Substitutions in an antibody Fv against a phage tail assembly protein

Target, phage tail assembly protein: MAQVYKLKKPITFEGKEVSELTLDFESLTGQDLITAERQYVRSVPGNEMANLKELMKEMQVYIAALAAKCPPELILSLGLKDAAEVTRLVQVFILGDE

Starting Fv, numbered sequentially along each chain: VH: EVKLLESGPGLVQPSQTLSLTCTVSGFSLKFHRFSWVRQPPGKGLEWIAAINYRGYKNYNSALKSRLSINRDTSKSQVFLKMNSLQTEDTAIYFCTRESVFDSLDYWGPGTMVTVSS VL: DIQMTQSPPSLSASLGDKVTITCQASQDILKFLAWYQQKPGKAPRQLIRYASPPELGTPSRFSGSGSGRDFSFSISNVASEDIASYYCLQDYSHLTFGAGTKLEIK

A model of the two together, with the target as the first chain:
């Protein structure tokens, strides 16, 4: 079941208006996690050594992008409050937390 | 519209330094990775360097000692320098954008660099 | 560095044929492999990411499969517009292209 997140600050990404993200976390699989982790490891030297990579914001950006079926670069371009909320939704989903 | 355009010297002499510029438009340079890829005449594609959105740089290990990649996000430009040019460095040089999940998704038309005395 | 062995180096096909190109990685790269088309005198264009499925906007007659070290790319119902060179690219660790396959229509 997908959830709609309305941006507090709409953006324009590559010439297209973006005012909301549809986050379908339930559609993600273990392969999506591996995809996100590989790109996380590739991005910065030393990331392969990080414990609990799923708590790292860059990992959460990648997972959010997969759930939203959008480029991670779109998530990176969100206003700070929207980026923080979207990545927090990833954390809550993965860890089953509060 | 996403666009990338390479510019460079065309003809250079052996032992000189190559300087290439890629100018981009239609998107924010600061959130993407960029790569330089070259293709010698009649031959295949060879990746040579990349710079990511955080400024981290990666180089083809065979060429690393001669390469430097940089960017200026305020000017929407990515740069490549290659020292100690040899005739084997004659190639079309492409600037290309890398999306995290799509690899190299947009390419410039390429610029020909000929290294000849 | 990861090496990609692409074969065959060239192919000749008739219109409507199905052709297959392979790439083998020197180590396990999971599904981190893409396929590119380069028409003569043009920059490459991405057709497939993550070994499959095709990119949005890529004709359905292009397909890819594989994981680990062995990958294949197929064109069904080959058309004259498919005359090009095709390259695999691994993006597991840095970037490495295969040597390329030139497709000709006879």
């Amino acid at each position: 079941m997908a959830q709609v997140y309305k941006l507090k600050k709409p953006i324009t990404f590559e010439g297209k208006e973006v005012s909301e993200l549809t986050l379908d976390f339930e559609s993600l699989t273990g392969q999506d996690l591996i995809t996100a982790e590989r790109q996380y490891v590739r991005s910065v030297p030393g990331n392969e050594m990080a414990n609990l990579k799923e708590l790292m914001k860059e990992m959460q950006v990648y997972i959010a992008a997969l759930a939203a079926k959008c480029p991670p670069e779109l998530i990176l371009s969100l206003g700070l409050k929207d980026a923080a909320e979207v990545t927090r939704l990833v954390q809550v989903f993965i860890l089953g937390d509060e | 519209e996403v666009k990338l355009l390479e510019s460079g010297p065309g003809l250079v002499q052996p032992s000189q330094t190559l300087s290439l510029t890629c100018t981009v438009s239609g998107f924010s340079l600061k959130f993407h990775r960029f790569s330089w890829v070259r293709q010698p005449p009649g031959k295949g594609l060879e990746w040579i360097a990349a710079i990511n959105y955080r400024g981290y740089k990666n180089y083809n290990s065979a060429l690393k000692s001669r390469l430097s990649i940089n960017r200026d996000t305020s000017k929407s430009q990515v740069f490549l320098k290659m020292n100690s040019l040899q005739t084997e460095d004659t190639a079309i040089y492409f600037c290309t954008r890398e999306s995290v999940f799509d690899s190299l998704d947009y390419w410039g038309p390429g610029t020909m660099v000929t290294v000849s005395s | 560095d990861i090496q990609m062995t692409q074969s065959p180096p060239s192919l000749s096909a008739s219109l409507g044929d199905k052709v297959t190109i392979t790439c083998q990685a020197s180590q396990d790269i999971l599904k981190f492999l893409a396929w590119y088309q380069q028409k003569p005198g043009k920059a490459p264009r991405q057709l497939i990411r993550y070994a499959s499925p095709p990119e949005l906007g890529t004709p359905s007659r292009f397909s890819g499969s594989g994981s680990g070290r062995d990958f294949s790319f197929s064109i069904s119902n080959v058309a004259s517009e498919d005359i090009a060179s095709y390259y695999c690219l691994q993006d597991y660790s840095h970037l490495t292209f295969g040597a390329g396959t030139k497709l000709e229509i006879k």

All structures and binding effects described here, however plausible, were computed rather than measured.

Trial 1. Given heavy Tyr53Arg and Val100Gly, the model expected improved binding, and this variant became the parent sequence. Heavy Arg53 turned a hydrogen bond with target Glu58 into a salt bridge while still resting against target Leu76. Heavy Gly100 gave up valine's packing but kept the backbone hydrogen bonds to target Gln39 and Glu73. Either the charge pair or reduced crowding could have helped.

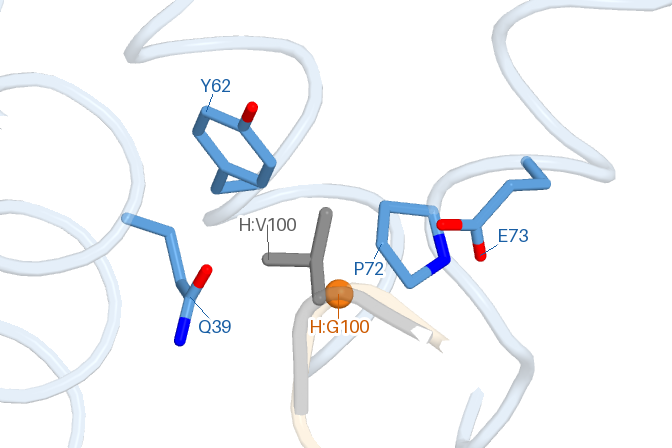
Heavy Val100Gly, with the old side chain gray, the new residue orange, and target Gln39, Tyr62, Pro72 and Glu73 blue. Throughout, dashed lines are the polar contacts of just the one model drawn; a bond that most other predictions lack is treated as absent in the text.

Trial 2. The heavy His32Tyr mutant was predicted to be affinity-neutral and was not kept. Tyrosine preserved the packing against target Glu73 and added a hydrogen bond to target Glu14, evidently too little to matter alone.

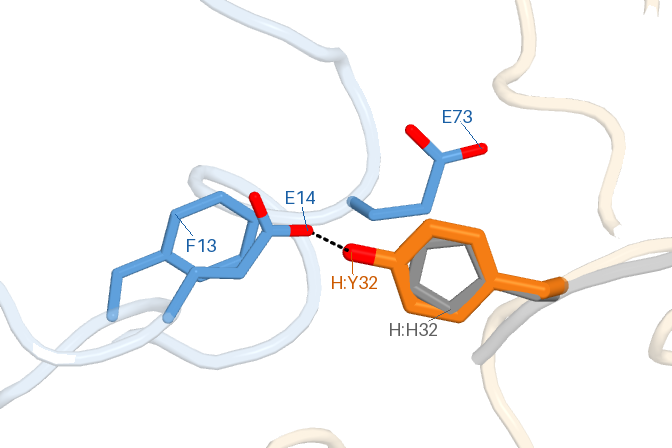
Heavy His32Tyr with target Phe13, Glu14 and Glu73.

Trial 3. Versus the parent sequence, light Phe32Tyr with Tyr92Ile was predicted to bind about equally well and was set aside. Light residue 32 lost contact with target Thr35, and light residue 92 lost its backbone hydrogen bond to target Arg38. Both still lay against that arginine, which may have sufficed.

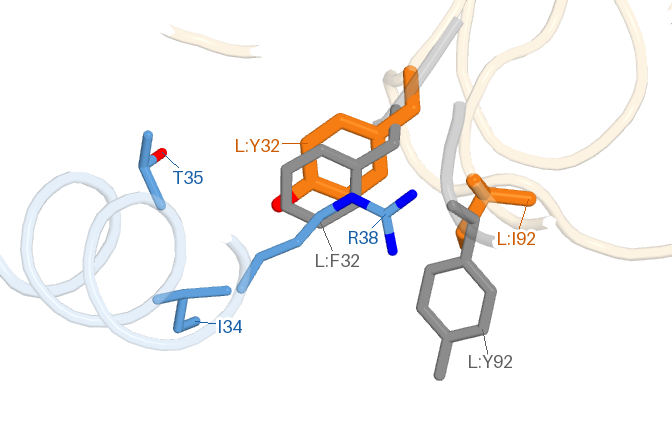
Light Phe32Tyr and Tyr92Ile with target Ile34, Thr35 and Arg38.

Trial 4. Given heavy Ser99Asp and Gly100Asp, the model expected greatly diminished binding. Both original residues had hydrogen-bonded to target Glu73, and the variant could not be placed reliably. Carboxylates beside that glutamate might have been repelled, or the loop might have needed glycine's small size.

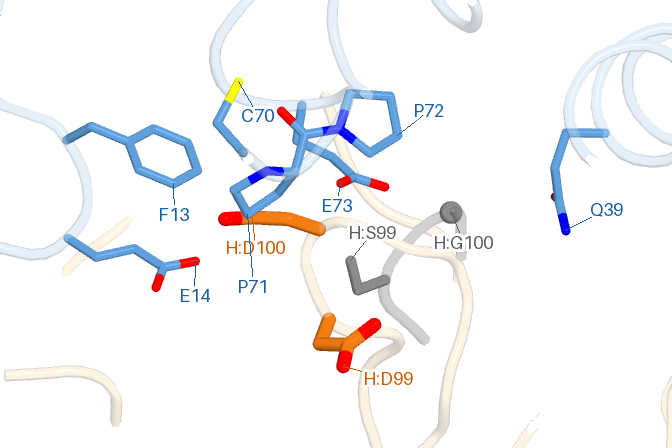
Heavy Ser99Asp and Gly100Asp, overlaid on the parent's pose, with target Glu14, Gln39 and Glu73.

Trial 5. The heavy Phe31Lys mutant was predicted to be affinity-reducing. Lysine still touched target Leu76 and Ser77 but lost target Glu73, forming no salt bridge despite its opposite charge. A flat ring probably covered this patch better than a flexible chain.

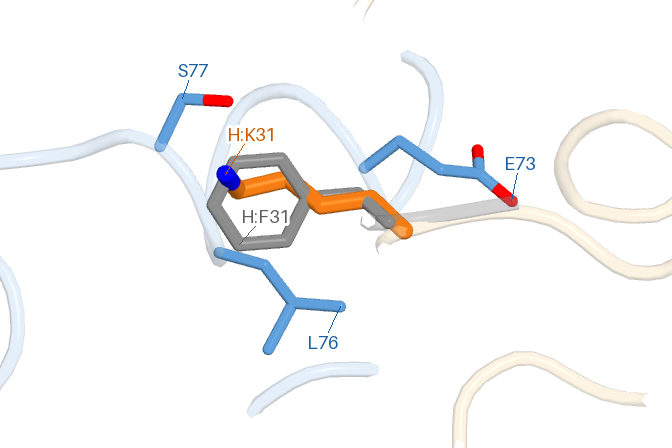
Heavy Phe31Lys with target Glu73, Leu76 and Ser77.

Trial 6. Versus the parent sequence, heavy Arg97Asn with light Lys31Leu was predicted to bind far worse. The short, neutral asparagine lost arginine's salt bridge to target Glu14, the likeliest cause. Closer contact between light Leu31 and target Gln31 did not compensate, nor did a new backbone hydrogen bond from light Asp91 to target Arg38.

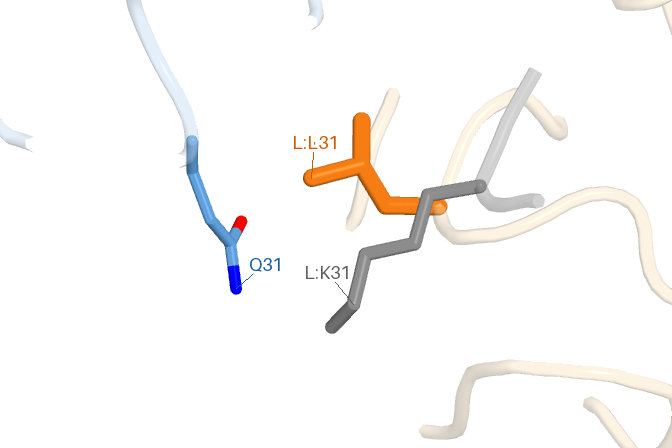
Light Lys31Leu with target Gln31.

Trial 7. Given heavy Arg54His, the model expected improved binding, and the substitution joined the parent sequence. Histidine traded the salt bridge with target Glu58 for a hydrogen bond and packed against target Ser43 as well as Val44. With heavy Arg53 already pairing with that glutamate, a compact ring may have been more useful than another positive charge.

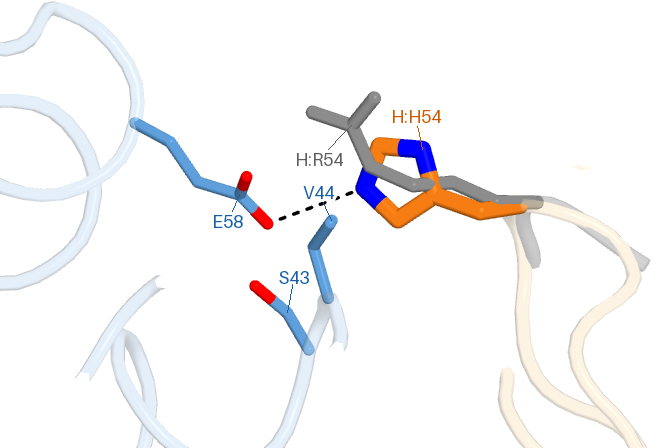
Heavy Arg54His with target Ser43, Val44 and Glu58.

Trial 8. The mutant combining heavy Ser99Ala and light Leu30Asp was computed to be affinity-neutral and was not adopted. Alanine, like serine, only grazed target Glu73, and aspartate lost leucine's faint contact with target Ile34. Target Arg38 exchanged its contacts with light Tyr92 for a salt bridge and backbone hydrogen bond with light Asp91, perhaps an even trade.

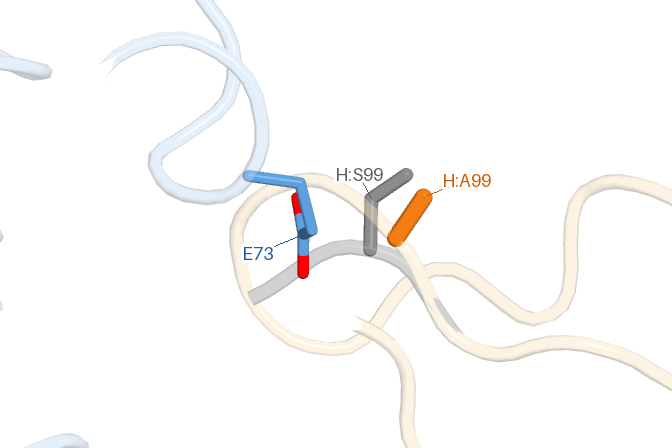
Heavy Ser99Ala with target Glu73.

Trial 9. Versus the parent sequence, heavy Glu98Arg and Phe101Tyr with light Ser93Ala bound far worse in the prediction. Heavy Arg98 put a positive charge beside target Arg42, where glutamate had formed a salt bridge. Heavy Tyr101 retained only target Thr35 and Leu66 from phenylalanine's broad footprint. Light Asp91, Tyr92 and Ala93 gained bonds to target Arg42, but the charge reversal probably outweighed them.

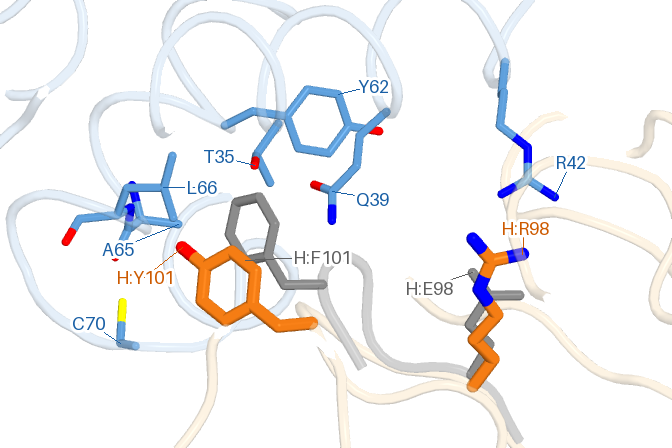
Heavy Glu98Arg and Phe101Tyr with target Thr35, Arg42, Tyr62 and Leu66.

Trial 10. Given heavy His32Gly, Ser99Asn and Gly100Phe, the model expected sharply diminished binding. No trustworthy complex emerged, so contacts could not explain the result. Removing the histidine ring that lay against target Glu73 could have hurt, as could adding bulk where the loop backbone met target Gln39 and Glu73.

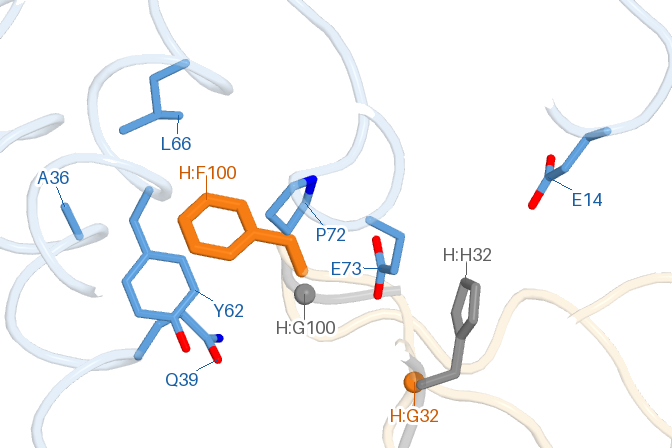
Heavy His32Gly and Gly100Phe with target Gln39, Tyr62, Pro72 and Glu73.

Trial 11. The mutant carrying heavy His54Thr and Gly100Asn was predicted to be strongly affinity-reducing. Its placement was also uncertain. Threonine may have been too short to reach target Glu58 as histidine had, and asparagine may have disturbed the backbone bonds made by glycine.

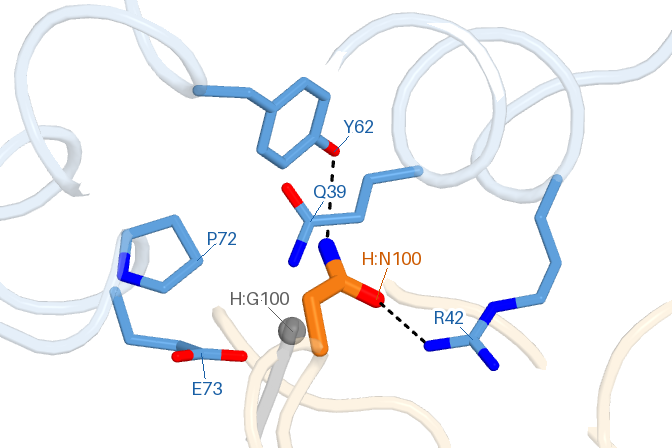
Heavy Gly100Asn with target Gln39, Tyr62 and Glu73.

Trial 12. Versus the parent sequence, heavy Leu29Phe, His32Tyr and Asp102Tyr together were predicted to bind better, and all were carried forward. Heavy Tyr102 settled against target Cys70 and Pro71, whereas aspartate had made no lasting contact. Heavy Tyr32 again hydrogen-bonded to target Glu14, and heavy residue 29 stayed off the interface.

Nearby, heavy Gly100 lost its bond to target Gln39 and heavy Phe101 its contact with target Ala65, while light Phe32 reached target Gln39 and light Asp91 bonded to target Arg42. Since heavy His32Tyr alone had been neutral, the packing of heavy Tyr102 was a plausible but unproven source of the gain.

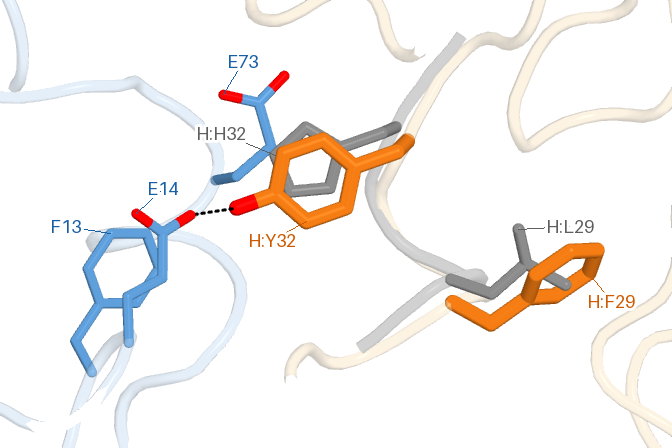
Heavy His32Tyr and Leu29Phe with target Phe13, Glu14 and Glu73.

Trial 13. Given heavy Phe31Tyr, the model expected essentially unaltered binding, so phenylalanine stayed. Both rings covered target Glu73, Leu76 and Ser77. Taken with the lysine result, this suggested that the ring mattered and the hydroxyl added little.

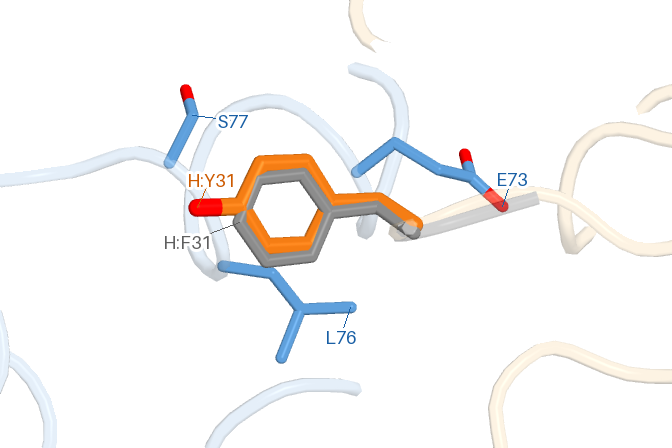
Heavy Phe31Tyr with target Glu73, Leu76 and Ser77.

Trial 14. The heavy Phe101Tyr mutant was predicted to be affinity-neutral and was not retained. The ring remained against target Thr35, Gln39, Tyr62, Leu66 and Pro72, exchanged target Ala36 for Ala65, and gained a hydrogen bond to the backbone of target Tyr62. This tolerance pointed further toward heavy Glu98Arg as the main problem in trial 9.

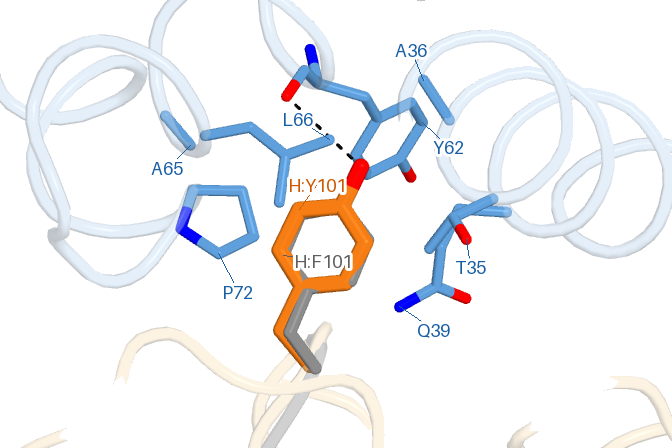
Heavy Phe101Tyr with target Thr35, Gln39, Tyr62, Leu66 and Pro72.

Trial 15. Versus the parent sequence, heavy Ser99Ile and Tyr102Asn with light Phe32Val was predicted to bind worse. Isoleucine swapped a hydrogen bond to target Glu73 for packing against target Phe13 and Pro71. Asparagine let go of target Cys70 and Pro71, and valine lost target Thr35, Arg38 and Gln39. Losing both aromatic rings probably cost more than a new salt bridge between light Asp91 and target Arg42 returned.

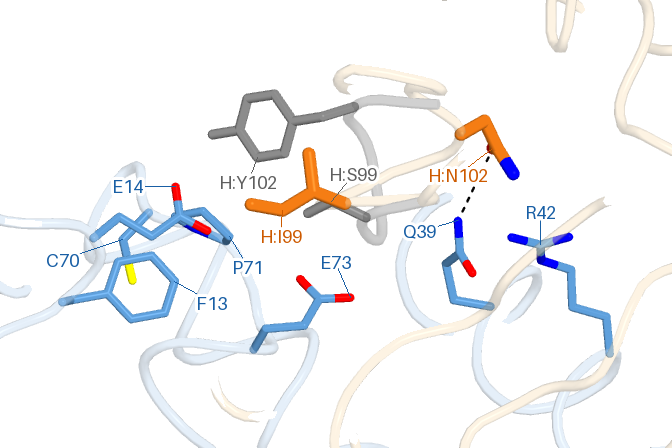
Heavy Ser99Ile and Tyr102Asn with target Phe13, Cys70, Pro71 and Glu73.

Trial 16. Given heavy Gly100Arg and Tyr106Phe with light Asp91Glu, the model expected greatly diminished binding. Heavy Arg100 added hydrogen bonds to target Gln39 and packing against target Tyr62, but brought its charge close to target Arg42. Contacts at the other substituted positions were unchanged, so repulsion or the loss of glycine's flexibility seemed the likeliest cause.

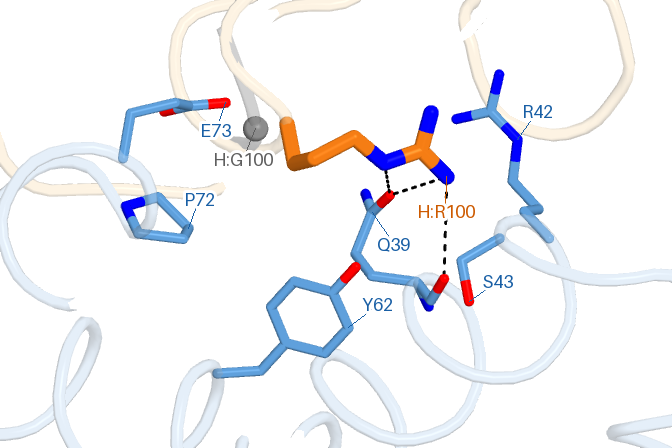
Heavy Gly100Arg with target Gln39, Arg42, Tyr62 and Glu73.

Trial 17. The light Tyr50Lys mutant was computed to be affinity-neutral, leaving the parent sequence unchanged. Tyrosine had touched target Thr35 in the starting design but no longer held a stable contact, and lysine made none either.

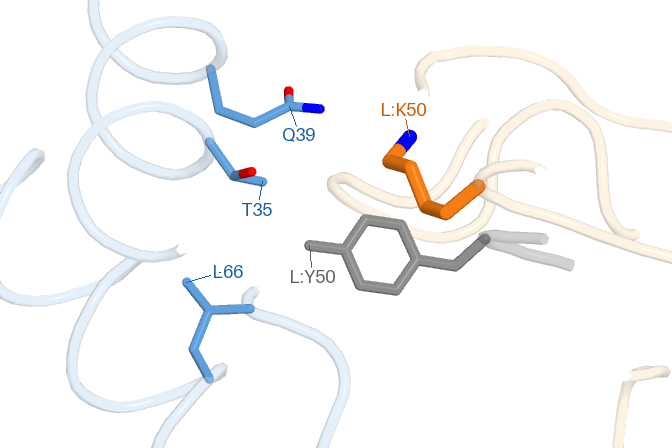
Light Tyr50Lys with target Thr35, Gln39 and Leu66.

Trial 18. Versus the parent sequence, heavy Phe31Tyr and His54Tyr with light Leu30Asn was predicted to bind about equally well and was not kept. Both tyrosines preserved their predecessors' contacts, including the hydrogen bond from heavy residue 54 to target Glu58. Light Asn30 replaced packing against target Ile34 with a hydrogen bond to target Gln31, and shifts elsewhere apparently balanced out.

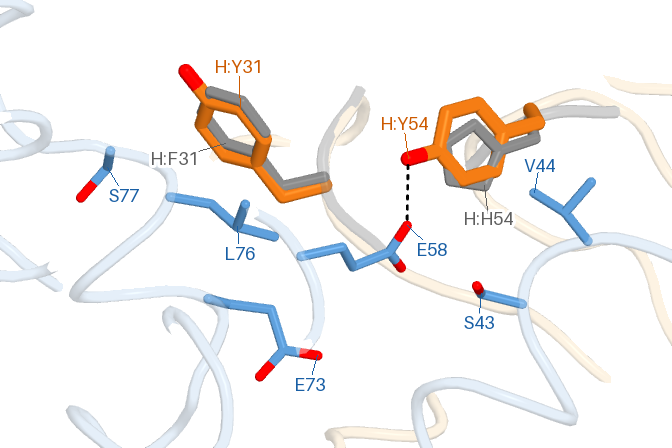
Heavy His54Tyr and Phe31Tyr with target Ser43, Val44, Glu58 and Leu76.

The best design came from trial 12 and was predicted to bind far better than the start. It carried heavy Leu29Phe, His32Tyr, Tyr53Arg, Arg54His, Val100Gly and Asp102Tyr, with the light chain unchanged.

Final sequence: VH: EVKLLESGPGLVQPSQTLSLTCTVSGFSFKFYRFSWVRQPPGKGLEWIAAINRHGYKNYNSALKSRLSINRDTSKSQVFLKMNSLQTEDTAIYFCTRESGFYSLDYWGPGTMVTVSS VL: DIQMTQSPPSLSASLGDKVTITCQASQDILKFLAWYQQKPGKAPRQLIRYASPPELGTPSRFSGSGSGRDFSFSISNVASEDIASYYCLQDYSHLTFGAGTKLEIK

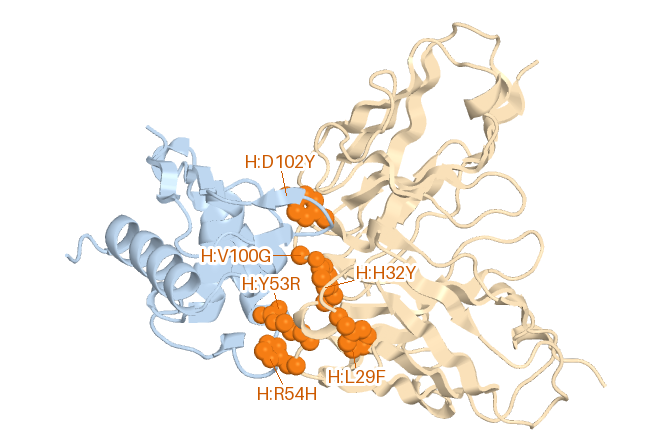
The final complex, with the target pale blue, the binder pale orange and side chains that differ from the start as orange spheres.

The predictions favored an interface carried mainly by the heavy chain, with matched charges: heavy Arg97 against target Glu14, heavy Glu98 against target Arg42, and heavy Arg53 against target Glu58, supported by a hydrogen-bonding ring at heavy 54. They also favored aromatic side chains at heavy 31 over target Leu76, at heavy 101 against target Tyr62 and Leu66, and probably at heavy 102 and light 32. Light 30, 50 and 92 tolerated the replacements tried.

Glycine was the favored residue at heavy 100. Every variant that replaced it fared far worse, although each carried other substitutions too. The predictions also argued against placing positive charge beside target Arg42, giving up the salt bridge to target Glu14, or exchanging the rings at heavy 31, heavy 102 and light 32 for smaller or charged side chains.